# Designing an antibody against a putative Bdellovibrio ferredoxin

This site asks an antibody to bind a helical surface where acidic and basic side chains lie close together among exposed hydrophobic groups. A charge that complements one residue may therefore repel its neighbour. The target is a putative ferredoxin from Bdellovibrio, and the binder is an antibody Fv. All structures and binding effects described here come from computation, not experiment.

Target: MRTNPLQDSDTAKGINFCFTTYRVCLETLNHVQEQGMRFAQTELASLLQLCADTCDLHARMEMVEADFASQAAELCFQICARTTLECEKFPEDPIVLKCADICRKCAEHCRGMAGMTVRVKSSQMSAARF

Starting antibody: VH: QVQLQESGAEVMKPGASVKISCKATGYSISDFGIEWMKQRPGGGLEYIGEIDLAYDIIYYNEKFKGKATFTADTSSNTAYMQLSSLTSEDSAVYYCARELGNQTYWGQGTTLTVSS VL: DIELTQSPATLSVTPGDSVSLSCRASQSVYFVLHWYQQKSHEPPRLLIKYASILLSGIPSRFSGSGSGTDFTLSINSVETEDFGMYFCGQRHGGVQTFGGGTKLEIK

Here is the predicted structure of the unmutated complex.
Amino acid sequence: MRTNPLQDSDTAKGINFCFTTYRVCLETLNHVQEQGMRFAQTELASLLQLCADTCDLHARMEMVEADFASQAAELCFQICARTTLECEKFPEDPIVLKCADICRKCAEHCRGMAGMTVRVKSSQMSAARF
Amino acid sequence: QVQLQESGAEVMKPGASVKISCKATGYSISDFGIEWMKQRPGGGLEYIGEIDLAYDIIYYNEKFKGKATFTADTSSNTAYMQLSSLTSEDSAVYYCARELGNQTYWGQGTTLTVSS
Amino acid sequence: DIELTQSPATLSVTPGDSVSLSCRASQSVYFVLHWYQQKSHEPPRLLIKYASILLSGIPSRFSGSGSGTDFTLSINSVETEDFGMYFCGQRHGGVQTFGGGTKLEIK
């Protein structure tokens, strides 16, 4: 029996956070690039691009009930967490600070989605990420 | 610069309702939300939930659904939590809180005593 | 439901001692575990986020370690201002849960 992910309120919230994070990461990337040299020696631009791409992929996989959605959730969680930490290095920039907040929320929900499925259980994959 | 100021202590009878306020200064609650916590005597912390209008979130921990109701007034930059149908189990200190950047901000706590 | 179990419940020490506080999760929380300090009649304060990252203004004698299910908060050379309650906490699916706490008290 399949659960429609758009009818599951926890799954729908996770998908919404991922699309919001996708949008905010791209908007923040544009802001960072417009600031020129201020962010040039940081990982922020590359993490924002990676985070946007991964959130978009994960959300789309959940919407169509794709195989490996839980692995995408795990990746999305880890990338969002790293992006949060990099954004938090610039607490005086309100655009980057807002991005940190949504990435943190997305990471929290993506981790829940990674841990809720029986599709793939691999504690070794979790142990290998660092 | 960021501060959260809660309303004062309350003594209530069983069956009543109470509304606790949390006024934020230093940021707009339309941009960053407010979380609520409960701490009973003996020190245990429980997460009640959050209101975050920037992301259209009003979330309640299952333990507090029907007990707690969150509202916010952006013109006064104040969040509210109403607790209904009070019992002695609701006697606790209630905190509002917000993590912002590399800092956390907590209200001073609102002590609620429900006594017969 | 992720349960956090802290031990010991009480830790009695003399200033200058070094201590370690334990937090164990019922299932993996990866590195998403946070440590809070609470002194009497004050709200909690976040000390450490993501297991090991000290917040601004927290003394370097505090450190955190661990991942997965087992986490440790260490205080190198306890000072009198460090006595109080310590909680671990985590977030999962937007829900925050806390350990029962460890009381650090003067011997």

Numbering is sequential along each chain. Antibody residues are marked HC (heavy chain) or LC (light chain), and unmarked residues belong to the target. Each variant is compared with the template, the best design so far.

1. Phenylalanine goes in place of HC Tyr55, and aspartate in place of LC Tyr30. The HC tyrosine, in CDR-H2, packs against Thr20, Ile102 and Lys105 and hydrogen-bonds to Asp101. The LC tyrosine, in CDR-L1, bonds to Glu74 and touches Phe77 and Arg111. Predicted binding is essentially unchanged, and the template stays. Both hydrogen bonds disappear and the aspartate lies near the like-charged Glu74, so the contacts do not explain this tolerance.

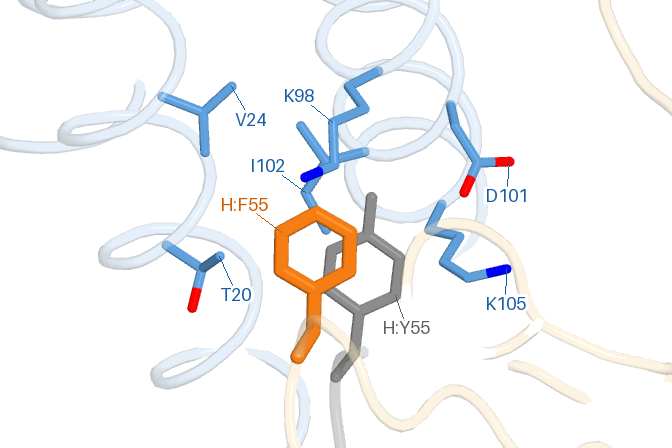
Phenylalanine in place of HC Tyr55 near Asp101, Ile102 and Lys105, with the old side chain gray, the new one orange and target residues blue. Each close-up shows one of several predicted models, with close polar atoms joined by dashes; the text goes by what most predictions agree on, which may be fewer bonds.

2. Tyrosine goes in place of HC Phe32, which lies against Leu97, Lys98 and Asp101 from CDR-H1. Lysine replaces LC Gly94, which grazes Glu108 and His109 from CDR-L3. The pair is predicted to stabilize the complex and enters the template. The tyrosine packs against Lys98 and Asp101, while the lysine finds no lasting partner. HC Tyr55 gains a hydrogen bond to Lys98, so the benefit may be indirect.

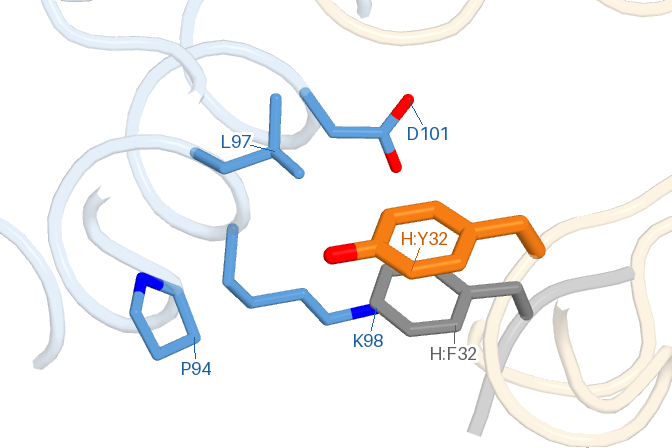
Tyrosine in place of HC Phe32, with Leu97, Lys98 and Asp101.

3. This variant has glycine in place of HC Glu99, a CDR-H3 residue near Glu88, and tyrosine in place of LC Ser28, which makes a backbone hydrogen bond with Arg111. The predicted effect is strongly negative. Neither new residue engages the target appreciably, the antibody shifts, and HC Arg98 loses its salt bridge to Asp101. Glycine may loosen the loop, outweighing any relief of repulsion.

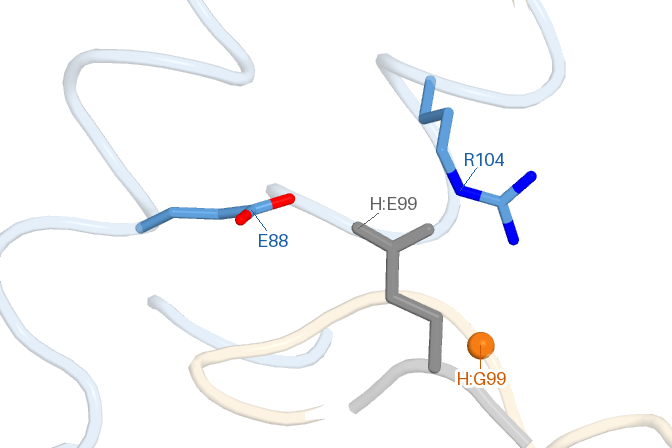
Glycine in place of HC Glu99, with Glu88 and Arg104.

4. Phenylalanine is tried in place of HC Tyr55, which now bonds to both Lys98 and Asp101, with leucine in place of LC Val32, which touches Phe77. The variant is predicted to bind more weakly. Leucine still meets Phe77, and the new ring packs against Phe17, Ile102 and Lys105 but cannot make either bond. The hydroxyl may matter more now that it has a second partner.

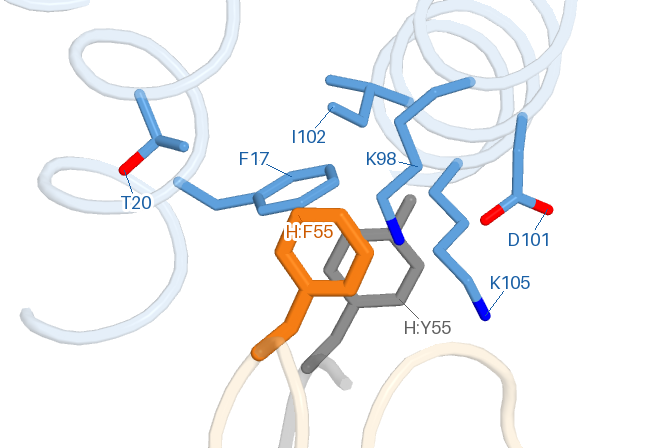
Phenylalanine in place of HC Tyr55, with Phe17, Lys98, Asp101, Ile102 and Lys105.

5. Threonine goes in place of HC Tyr32, which rests on Lys98 and Asp101. Phenylalanine replaces LC Tyr30, which bonds to Glu74 and packs against Phe77 and Met116. These changes are predicted to destabilize the complex. The antibody shifts, leaving threonine just brushing Asp101 and phenylalanine against Gln78. Lost ring packing and the missing hydroxyl could both contribute.

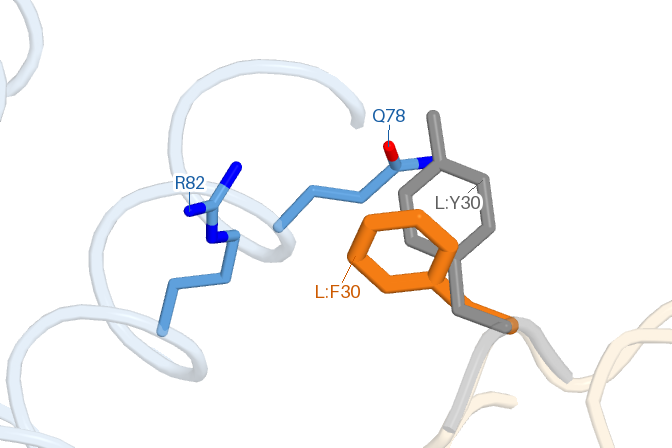
Phenylalanine in place of LC Tyr30 beside Gln78 and Arg82, with the old binder overlaid on the new pose.

6. Here phenylalanine in place of HC Tyr55, the partner of Lys98 and Asp101, accompanies tryptophan in place of HC Tyr59 and glycine in place of LC Lys94. The latter two positions have no steady contacts. The predicted effect is negative. Tryptophan reaches Lys13, glycine skims His109, and phenylalanine touches only Thr20 and Ile102. The lost hydrogen bonds are again a plausible cause, though not an isolated one.

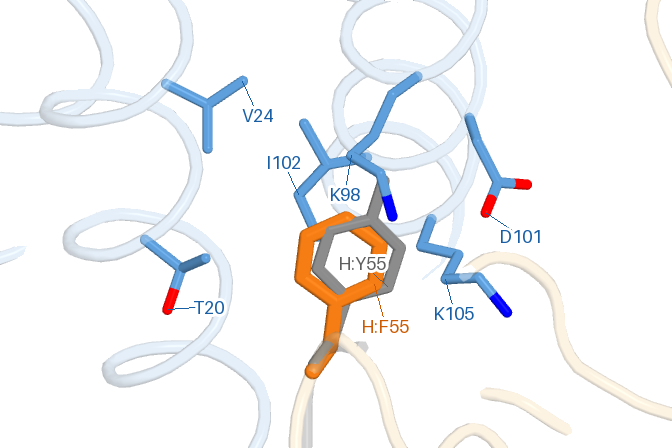
Phenylalanine in place of HC Tyr55 near Thr20, Asp101 and Ile102, with the old binder overlaid on the new pose.

7. Lysine goes in place of HC Tyr32, which covers Lys98 and Asp101. Tyrosine replaces LC Lys49, a framework residue salt-bridged to Glu88. Much weaker binding is predicted. The antibody adopts a different pose, with the new lysine unengaged and the tyrosine on Pro91. Removing both the ring and the ion pair probably undermines the original orientation.

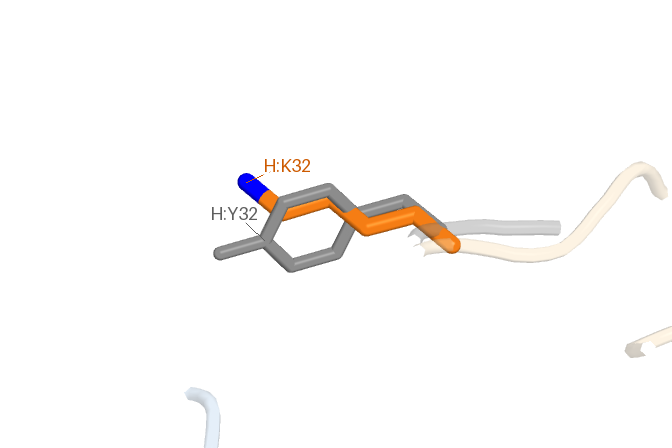
Lysine in place of HC Tyr32, with the old binder overlaid on the new pose and no target residue close enough to draw.

8. The changes are histidine in place of HC Tyr55, leucine in place of LC Tyr30 and aspartate in place of LC Tyr50. The first tyrosine bonds to Lys98 and Asp101, the second bonds to Glu74, and the third, in CDR-L2, packs against Leu85. Together they are predicted to destabilize the complex greatly. Some packing survives at each position, but those hydrogen bonds vanish. Aspartate also sets a charge against the hydrophobic Leu85, which is probably costly.

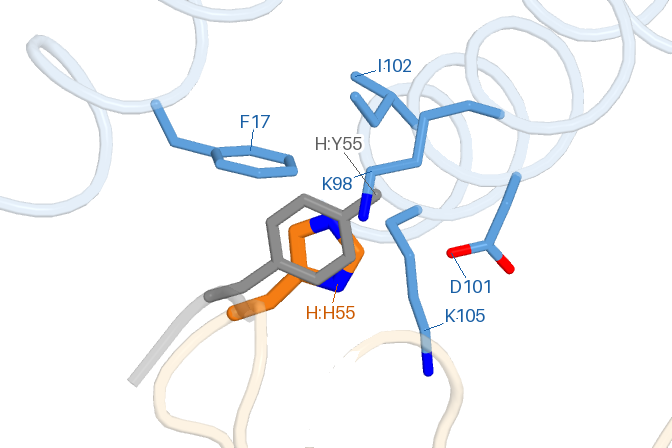
Histidine in place of HC Tyr55, with Phe17, Lys98, Asp101, Ile102 and Lys105.

9. Serines go in place of LC Tyr30 and LC Val32. Both old residues touch Phe77, and the tyrosine also bonds to Glu74. This variant is predicted to bind more tightly and becomes the template. LC Ser30 keeps the Glu74 bond, and LC Ser32 touches Phe77 and Arg111. Smaller side chains may let neighbouring rings settle in, since LC Phe31 and LC Tyr50 now also reach Phe77.

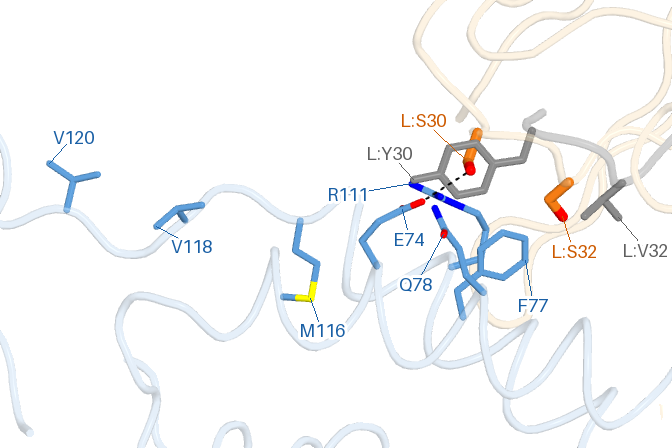
Serines in place of LC Tyr30 and LC Val32, with Glu74, Phe77, Gln78 and Arg111.

10. Aspartate goes in place of HC Glu99, now salt-bridged to Arg104. Arginine replaces LC Ser32, beside Phe77 and Arg111, and leucine replaces LC Ile53, on Leu85. The predicted effect is severely negative. No reliable pose emerges, so any explanation is tentative. Arginine could crowd and repel Arg111, and aspartate may fall short of Arg104.

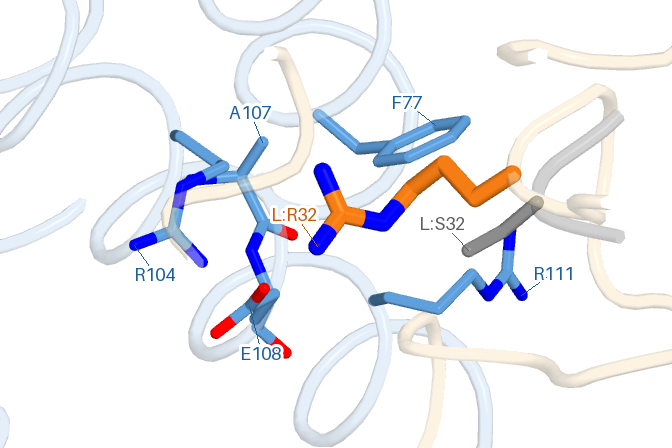
Arginine in place of LC Ser32 near Phe77, Arg104 and Arg111, with the variant overlaid on the earlier pose.

11. Phenylalanine goes in place of HC Tyr32, which touches Lys98 and Asp101. Threonine replaces LC Lys49, the partner of Glu88, and glutamate replaces LC Tyr50, which spans Phe77, Ala81 and Leu85. The variant is predicted to bind far more weakly, and its placement is too uncertain to assign contacts. Removing the lysine and putting an acid on a hydrophobic patch are the likely problems.

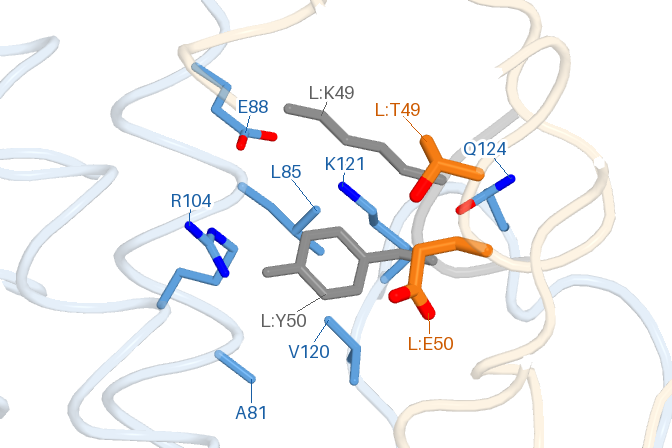
Glutamate in place of LC Tyr50 and threonine in place of LC Lys49, with Ala81, Leu85 and Glu88.

12. In CDR-L3, phenylalanine goes in place of LC Arg91 and threonine in place of LC Gly93. Both old residues hold Glu108, through a salt bridge and a backbone-to-backbone hydrogen bond respectively. The pair is predicted to destabilize the complex sharply. Neither replacement keeps a steady contact, and the antibody moves. Phenylalanine cannot pair with a carboxylate, and threonine may disfavor the backbone shape that glycine allows.

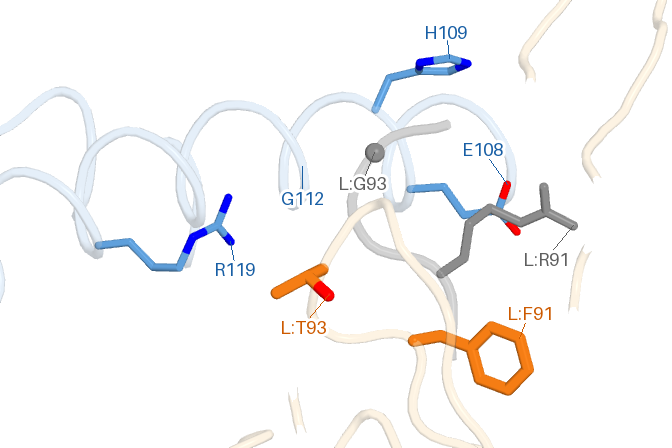
Phenylalanine in place of LC Arg91 and threonine in place of LC Gly93, with Glu108, His109 and Gly112.

13. Glutamine goes in place of HC Asp31, which has a backbone hydrogen bond with Lys98. Arginine replaces HC Gly101, which lightly touches Glu88 and Leu97. The predicted effect is negative. Glutamine keeps the bond, while arginine packs against Leu97 and bonds to the Pro91 backbone. LC Tyr50 loses Phe77, but the contacts offer no clear explanation.

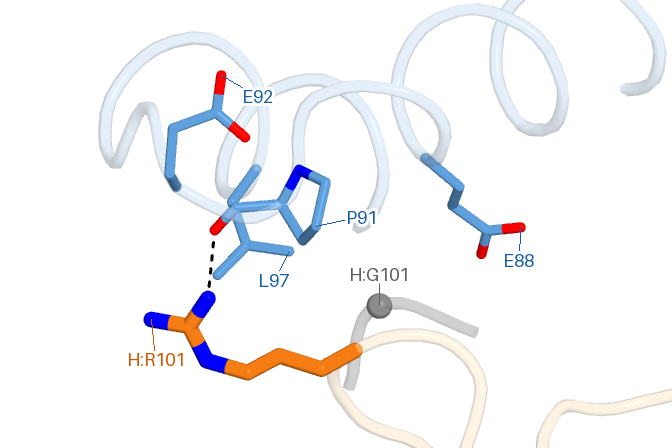
Arginine in place of HC Gly101, with Glu88, Pro91 and Leu97.

14. Glutamate goes in place of HC Asp52, which pairs with Lys105 near Asp101. Glutamine replaces HC Thr104, which has no steady contact, and valine replaces LC Ile53, on Leu85. The combination is predicted to stabilize the complex and is carried forward. Valine retains Leu85, and glutamine remains unengaged. The longer glutamate keeps the salt bridge and adds packing against Lys105, which may explain the gain.

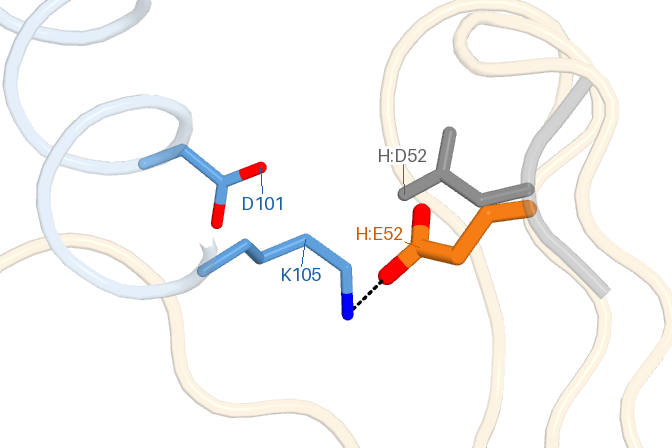
Glutamate in place of HC Asp52, with Asp101 and Lys105.

The best design combines variants 2, 9 and 14. Its modelled interface is confident, and it is predicted to bind far more tightly than the starting antibody.

Final antibody: VH: QVQLQESGAEVMKPGASVKISCKATGYSISDYGIEWMKQRPGGGLEYIGEIELAYDIIYYNEKFKGKATFTADTSSNTAYMQLSSLTSEDSAVYYCARELGNQQYWGQGTTLTVSS VL: DIELTQSPATLSVTPGDSVSLSCRASQSVSFSLHWYQQKSHEPPRLLIKYASVLLSGIPSRFSGSGSGTDFTLSINSVETEDFGMYFCGQRHGKVQTFGGGTKLEIK

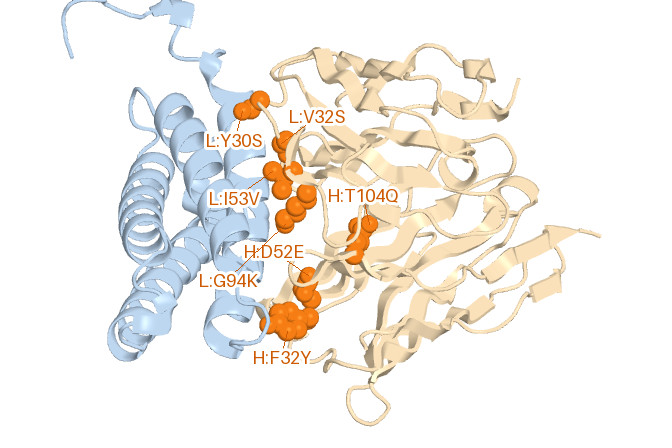
The final complex, with the target pale blue, the antibody pale orange and side chains that differ from the start as orange spheres.

The predictions favor complementary charges across this site: HC Glu50 and HC Glu52 for Lys105, HC Arg98 for Asp101, LC Lys49 for Glu88, and LC Arg91 for Glu108, supported by the backbone of LC Gly93. Around Lys98 and Asp101, they favor a ring at HC 32 and a hydrogen-bonding tyrosine at HC 55. The patch formed by Phe77, Ala81 and Leu85 appears to suit the rings of LC Phe31 and LC Tyr50, flanked by small residues at LC 30 and LC 32, with a hydroxyl reaching Glu74.

They argue against acids at LC 50, a bulky cation at LC 32, shortening HC Glu99, and giving up the salt bridges to Glu88 or Glu108. Because every variant combines changes, these preferences for individual positions remain inferences.